A tryptophan on a helix of the target, a DUF1642 domain-containing protein from Lacticaseibacillus, marks this binding site. Nearby lie a strand rich in nonpolar side chains and loops bearing a phenylalanine and acidic residues. The binder is a 74-residue minibinder that meets them with two helices.

Target sequence: MSEEKLYAVKNDEGKYWDFGSDNGDFWTVCDNIRPTATCEKEAKQVSASFGGHVVTLVEEPKKVVLTEEQAKIVENANMDKYPASYIFEPARCCDDEKLLIQALANGYTVAKKKRYLLPMEGFGEHQGYSYMEDGIWYINTAPTQDYAVKHGYTVTKDEYDSAPNWVKILKPVEVTDDGIR

Starting binder: SALEMQIFILIANIQYLIEQREITATELERAIKSGKSSKQEILRLAKRLKRVIEHTELGTQLLVERVEEWLKQQ

The predicted pose of the binder on its target:
């Protein structure tokens, strides 16, 4: 949970010391064999002996992942005169106060809800898909699963769980960022 | 068979959509008569009713195609 610091030595020409060089050609732009040291003393010794200045590198803070609902809370808090007070009120029904504060301070990414296809095979060159829109369940056809995903013939888990029995006999296929698994 | 299952699902979906058509038509009529619904809500219901009717027609078209294919296998 603590991050170790790394150290580089940078000269006035924008080149970096190569701590791994074994041939005497130590200053490079981006081809360093060993561009950093874990020991600040080593970097300071290089600076003192060969010029340049020590640059301390830290790992970029890890961004938390929020649900869409949580992200909305953070967006609204960021626009409020009193962001902390805003977070406390929405979070009063959820045990996520620390997470939302971390997201406000360091940024965040948003987890998309998992979506599923409910395919019905055997419609000739097309496949059938069941899905829900505006509270009503439909069947439509598509030439490929990618077409069905693009056109929104997908469901969430909650939609599937509440679906009519004739929908629930269909076997869900999860939609992933890299395609259908 | 998978083809028989597809026919069953299409029949169930058609029956479901016919019920939803009646419900949506009733909701639309009430929304208009009440005078309390927004223009956006009234338009939403009208579009839903249109969509339900269109998909009922699609479902019956698919059903005929599936029944024709099933009959070839008998």
């Amino acid at each position: 949970m603590s991050e170790e610091k790394l150290y580089a030595v940078k000269n006035d020409e924008g080149k970096y010391w190569d701590f791994g060089s074994d041939n005497g050609d130590f200053w490079t732009v981006c081809d360093n064999i060993r561009p950093t040291a874990t020991c600040e003393k080593e970097a300071k010794q290089v600076s003192a002996s060969f010029g340049g200045h020590v640059v301390t590198l830290v790992e970029e803070p890890k961004k938390v992942v929020l649900t869409e609902e949580q992200a909305k809370i953070v967006e609204n808090a960021n626009m409020d005169k009193y962001p902390a007070s805003y977070i406390f009120e929405p979070a009063r029904c959820c045990d996520d106060e620390k997470l939302l504060i971390q997201a406000l301070a360091n940024g965040y990414t948003v987890a998309k809800k998992k979506r599923y296809l409910l395919p019905m095979e055997g419609f000739g060159e097309h496949q059938g898909y069941s899905y829900m829109e505006d509270g009503i369940w439909y069947i439509n056809t598509a030439p490929t699963q990618d077409y069905a995903v693009k056109h929104g013939y997908t469901v969430t888990k909650d939609e599937y769980d509440s679906a009519p029995n004739w929908v629930k006999i269909l076997k869900p296929v999860e939609v992933t960022d890299d395609g259908i698994r | 068979s998978a083809l028989e299952m597809q026919i069953f699902i299409l029949i169930a979906n058609i029956q479901y959509l016919i019920e939803q058509r009646e419900i949506t038509a009733t909701e639309l009529e009430r929304a208009i008569k009440s005078g309390k619904s927004s223009k956006q809500e009234i338009l939403r219901l009208a579009k839903r009713l249109k969509r339900v009717i269109e998909h009922t027609e699609l479902g019956t078209q698919l059903l005929v195609e599936r029944v024709e294919e099933w009959l070839k296998q008998q």

All structures and outcomes here are computed, with each verdict resting on how a structure prediction model scores the interface and none on an experiment. Each variant is made from the parent sequence, the best design so far, and compared with it. Mutations are always in the binder, and residues numbered 120 or higher belong to the target.

## Variant 1

Gln6, on the first helix, lies against Phe123 and hydrogen-bonds to the Glu121 backbone. What does Gln6Leu do?

Prediction: Computed binding goes up, and Leu6 enters the parent sequence. Leucine gives up the hydrogen bond but rests against Met120, Gly122 and Phe123, suggesting that nonpolar contact is worth more on this loop.

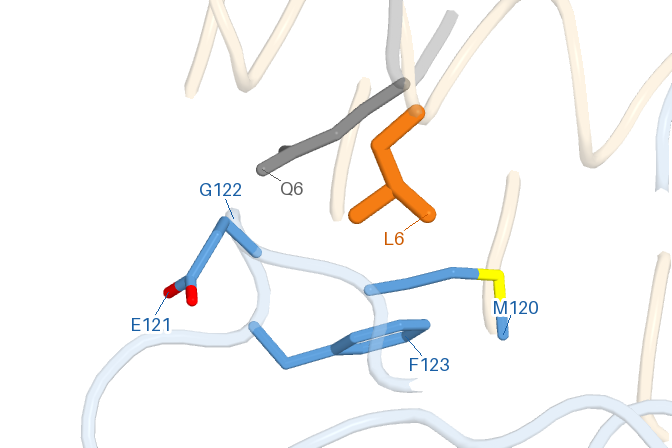
Gln6Leu beside Met120, Glu121, Gly122 and Phe123, with the old side chain gray, the new one orange and target residues blue. Dashes in these pictures mark polar contacts in a single prediction; some don't hold up in repeat predictions, and the text doesn't count them.

## Variant 2

Leu10 grazes Phe123 and Ile139, while Arg51, on the second helix, forms a salt bridge with Glu133 and touches Tyr138. How does Leu10Gln with Arg51Phe fare?

Prediction: It is far inferior by the score. Phe51 keeps Tyr138 but cannot pair with Glu133, and Gln10 only brushes Ile139. Either the lost charge pair or the added polarity could be responsible.

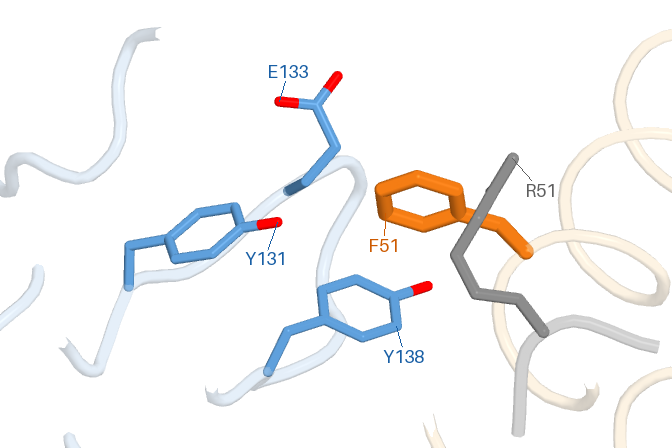
Arg51Phe with target Tyr131, Glu133 and Tyr138.

## Variant 3

Ala2 just reaches Glu121, and Arg66 touches Phe123 while hydrogen-bonding to the Gly122 backbone. What follows from Ala2Glu and Arg66Leu?

Prediction: The variant is less likely to bind, by the model. Glu2 puts a negative charge near Glu121, and Leu66 retains Phe123 without the hydrogen bond. Repulsion and the missing bond may both contribute.

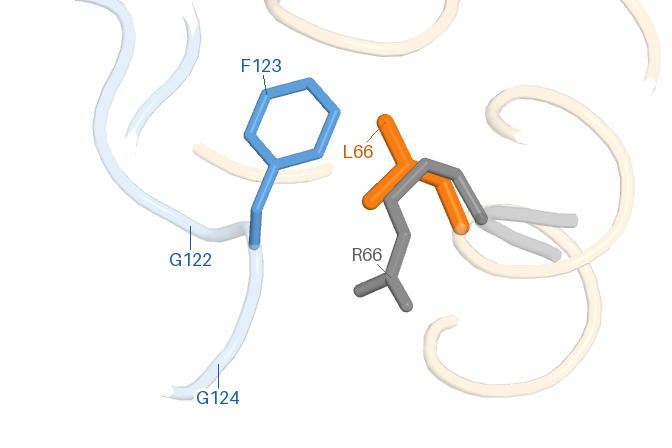
Arg66Leu with target Gly122, Phe123 and Gly124.

## Variant 4

Leu6 sits against Met120, Gly122 and Phe123. What happens with Leu6Lys?

Prediction: Computed binding goes down. Lysine trades those contacts for Glu121, hydrogen-bonding to its backbone. As with glutamine, that bond seems a poor substitute for nonpolar contact with the loop.

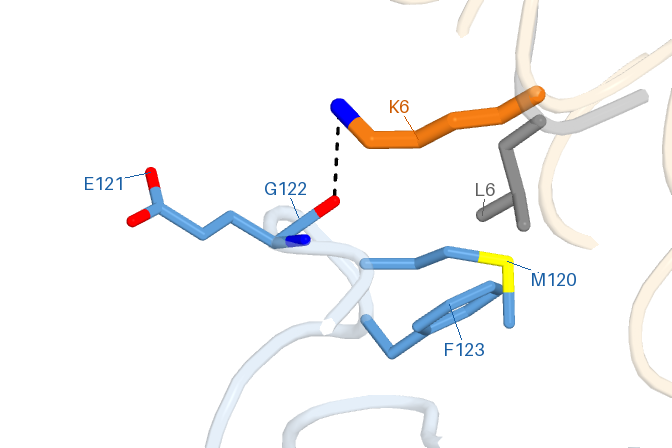
Leu6Lys with target Met120, Glu121, Gly122 and Phe123.

## Variant 5

Met5, on the first helix, leans on Ile169. Does Met5Thr matter?

Prediction: The score is about level, so the parent sequence stays. The shorter threonine hardly reaches Ile169, which implies that this contact adds little.

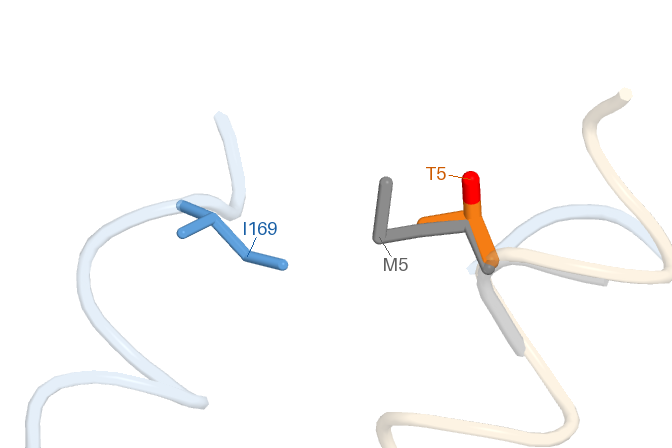
Met5Thr with target Ile169.

## Variant 6

Leu17, on the first helix, contacts Tyr138, and Leu58, on the second, skims Ile139 and Asn140. What comes of Leu17Phe with Leu58Gly?

Prediction: Computed binding drops sharply. Phe17 still meets Tyr138, but binder Val52 no longer does, and Gly58 has no lasting target contact. The larger ring may disturb the fit around Tyr138, or flexible glycine may weaken its helix.

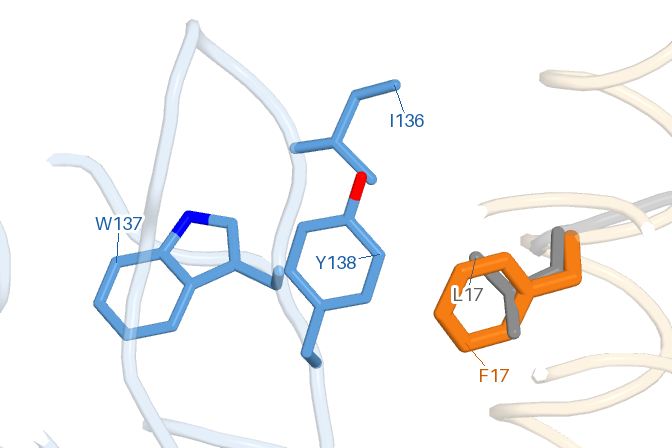
Leu17Phe with target Ile136, Trp137 and Tyr138.

## Variant 7

Gln20 rests on Ile136, while Arg51 pairs with Glu133 and touches Tyr138. How do Gln20Val and Arg51Trp perform?

Prediction: By the model, binding is much less likely. Val20 keeps Ile136, but Trp51 only grazes Glu133 and Tyr138. Both aromatic replacements of Arg51 accompany large losses, which points to the salt bridge, although neither is tested alone.

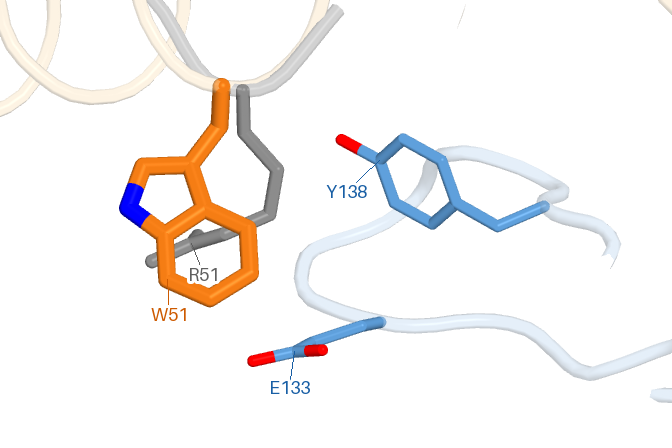
Arg51Trp with target Glu133 and Tyr138.

## Variant 8

Gln15 and Arg30, on the first helix, have no consistent contact with the target. What do Gln15Lys and Arg30Glu change?

Prediction: Computed binding is essentially unchanged, and neither is kept. The new side chains also stay clear of the target, probably explaining why their charges matter little.

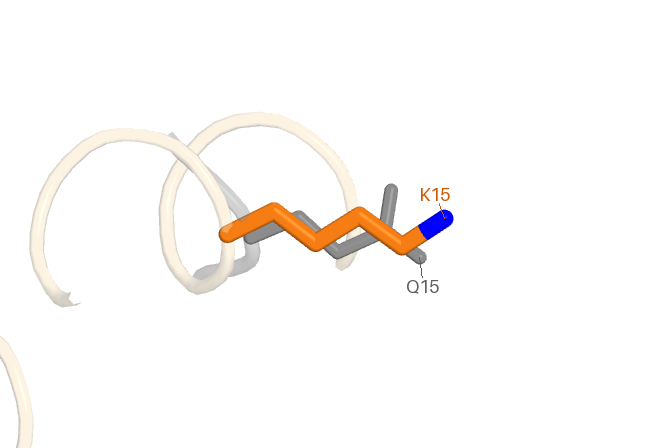
Gln15Lys, with no target residue near enough to draw.

## Variant 9

Leu6 touches Met120, Gly122 and Phe123, and His55, on the second helix, lies against Tyr138. What is the effect of Leu6Trp with His55Arg?

Prediction: The variant roughly ties with the parent sequence, which is retained. Trp6 contacts Met120, Glu121, Phe123 and Leu170 and hydrogen-bonds to the Glu121 backbone, while Arg55 keeps Tyr138. Position 6 apparently has room for a larger hydrophobic group, though the added contacts bring this pair no net gain.

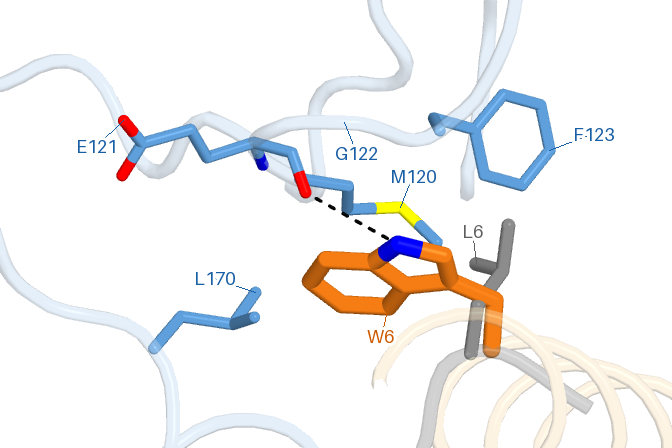
Leu6Trp with target Met120, Glu121, Gly122, Phe123 and Leu170.

## Variant 10

Tyr16, on the first helix, nestles among Ile136, Trp137, Pro164 and Trp166 and hydrogen-bonds to the Trp137 backbone. Arg66 engages Gly122 and Phe123. Where do Tyr16Arg and Arg66Phe lead?

Prediction: Computed binding falls steeply. The model cannot place the binder reliably, so the new contacts are unknown. Arginine plausibly suits the largely nonpolar surroundings of Tyr16 poorly, but Phe66 also lacks a side-chain hydrogen bond donor and may share the blame.

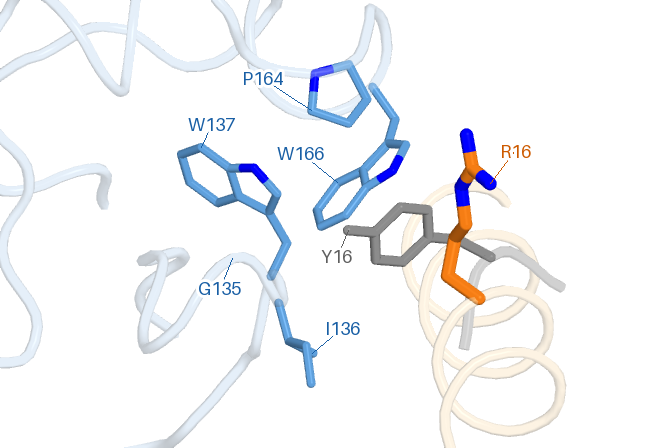
Tyr16Arg with target Ile136, Trp137, Pro164 and Trp166.

## Variant 11

Leu58 makes only glancing contact with Ile139 and Asn140. What does Leu58Phe do?

Prediction: It is neither superior nor inferior by the score, and Leu58 stays. The ring settles against Asn140, but covering this polar residue from here seems to offer little.

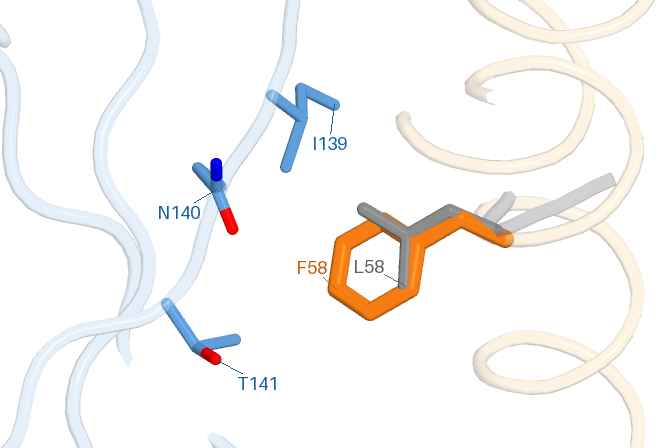
Leu58Phe with target Ile139, Asn140 and Thr141.

## Variant 12

On the second helix, Arg44 forms a salt bridge with Asp134, while Val64 has no regular target partner. How does Arg44Asn with Val64Ile compare?

Prediction: Binding is about as likely as before, by the model, and the parent sequence stands. Neither new residue holds on to the target. Binder Arg48 loses its hydrogen bond to the Asp134 backbone but keeps its own salt bridge there, which may make Arg44 dispensable.

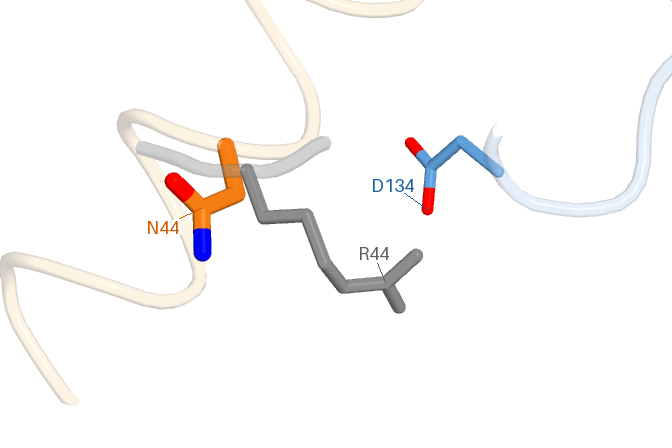
Arg44Asn with target Asp134.

## Variant 13

Phe8, on the first helix, has no persistent target contact, and Leu62, on the second, touches Phe123. What results from Phe8Pro and Leu62Phe?

Prediction: The variant is superior by the score, and both mutations join the parent sequence. Phe62 spans Phe123, Ile139, Asn140 and Thr141. Pro8 stays off the target, yet contacts along its helix shift: Ala2 and Leu3 gain Glu121 and Gly122, while Met5, Leu6 and Ile9 lose Ile169, Met120 and Trp166, respectively. The ring may fill space between loop and strand, and proline may reshape the helix, so neither earns sole credit.

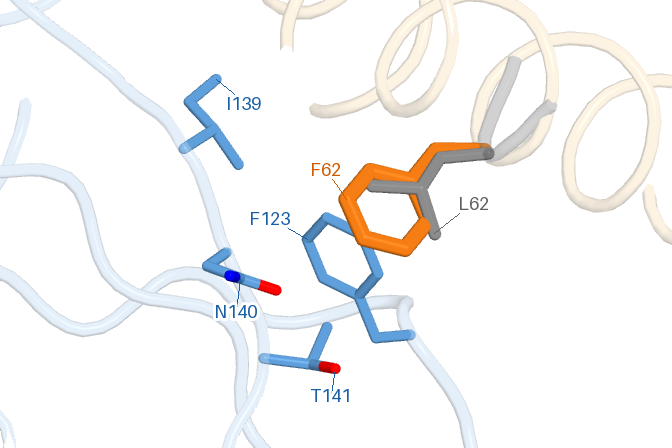
Leu62Phe with target Phe123, Ile139, Asn140 and Thr141.

## Variant 14

Ala2 now rests on Glu121, and Phe62 reaches from Phe123 to the strand. What do Ala2Met and Phe62Tyr bring?

Prediction: Computed binding holds about steady, and neither is adopted. Met2 keeps Glu121. Tyr62 retains Phe123 and Thr141 and hydrogen-bonds to Asn140 and Thr141, but leaves Ile139. The polar gains may simply offset the lost nonpolar contact.

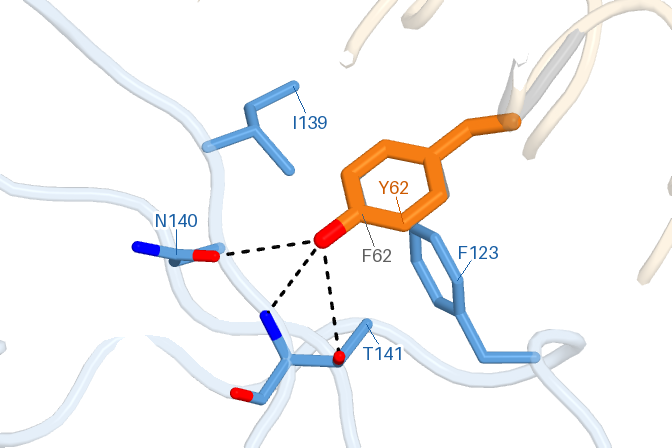
Phe62Tyr with target Phe123, Ile139, Asn140 and Thr141.

## Variant 15

Leu6 now touches Gly122 and Phe123, while Phe62 meets Phe123, Ile139, Asn140 and Thr141. What happens with Leu6Lys and Phe62Leu?

Prediction: This pair is markedly inferior by the score. Lys6 contacts Met120, Glu121 and Phe123 and bonds to the Glu121 backbone, while Leu62 keeps only Phe123 and Thr141. Lysine alone was unfavorable in an earlier parent sequence, and removing the ring probably adds to that cost.

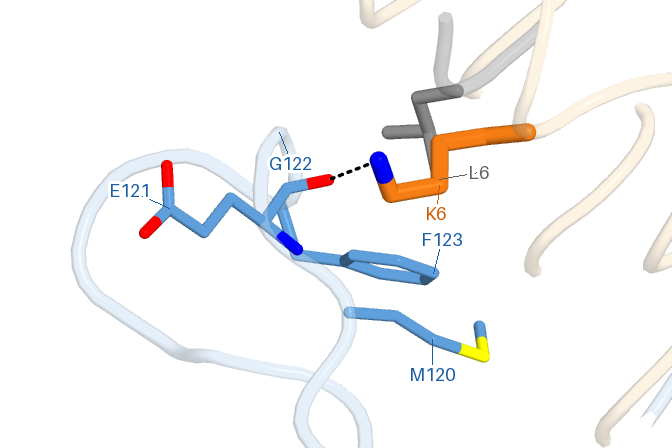
Leu6Lys with target Met120, Glu121, Gly122 and Phe123.

## Variant 16

Asn13, on the first helix, contacts Ile139 and Trp166, and Val52, on the second, contacts Ile136 and Tyr138. How do Asn13Ile and Val52Ala fare?

Prediction: The model finds binding less likely, so both are dropped. Ile13 keeps the same partners, whereas Ala52 loses Ile136 and scarcely reaches Tyr138. Reduced cover of the strand is a likely cause, though Ile13 may also fit less well.

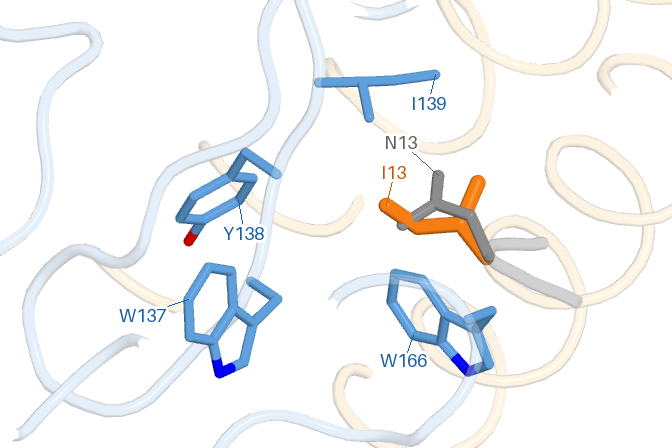
Asn13Ile with target Trp137, Tyr138, Ile139 and Trp166.

## What the target wants

The best design is variant 13, which carries Gln6Leu, Phe8Pro and Leu62Phe. It is far superior to the start by the score, and its interface is predicted with confidence.

Final binder: SALEMLIPILIANIQYLIEQREITATELERAIKSGKSSKQEILRLAKRLKRVIEHTELGTQFLVERVEEWLKQQ

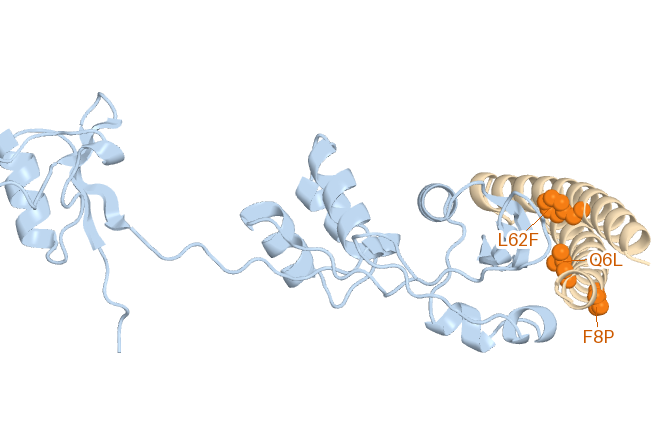
The final complex, with the target pale blue, the binder pale orange and side chains that differ from the start as orange spheres.

The predictions favor hydrophobic side chains around target Phe123: leucine at binder position 6, where tryptophan also appears tolerated, and an aromatic ring at 62, whose benefit is seen only alongside Pro8. They also favor keeping Tyr16 against Trp137 and Trp166, Leu17 and Val52 on Tyr138, Arg51 paired with Glu133, and Arg66 bonded to the Gly122 backbone, although this evidence comes from paired mutations.

Positions 5, 15, 30, 44, 55 and 64 accept the replacements tried, and 58 accepts phenylalanine. The predictions argue against lysine at 6 and, less directly, against aromatic rings at 17 or 51, glutamate at 2, glutamine at 10, isoleucine at 13, alanine at 52 and glycine at 58.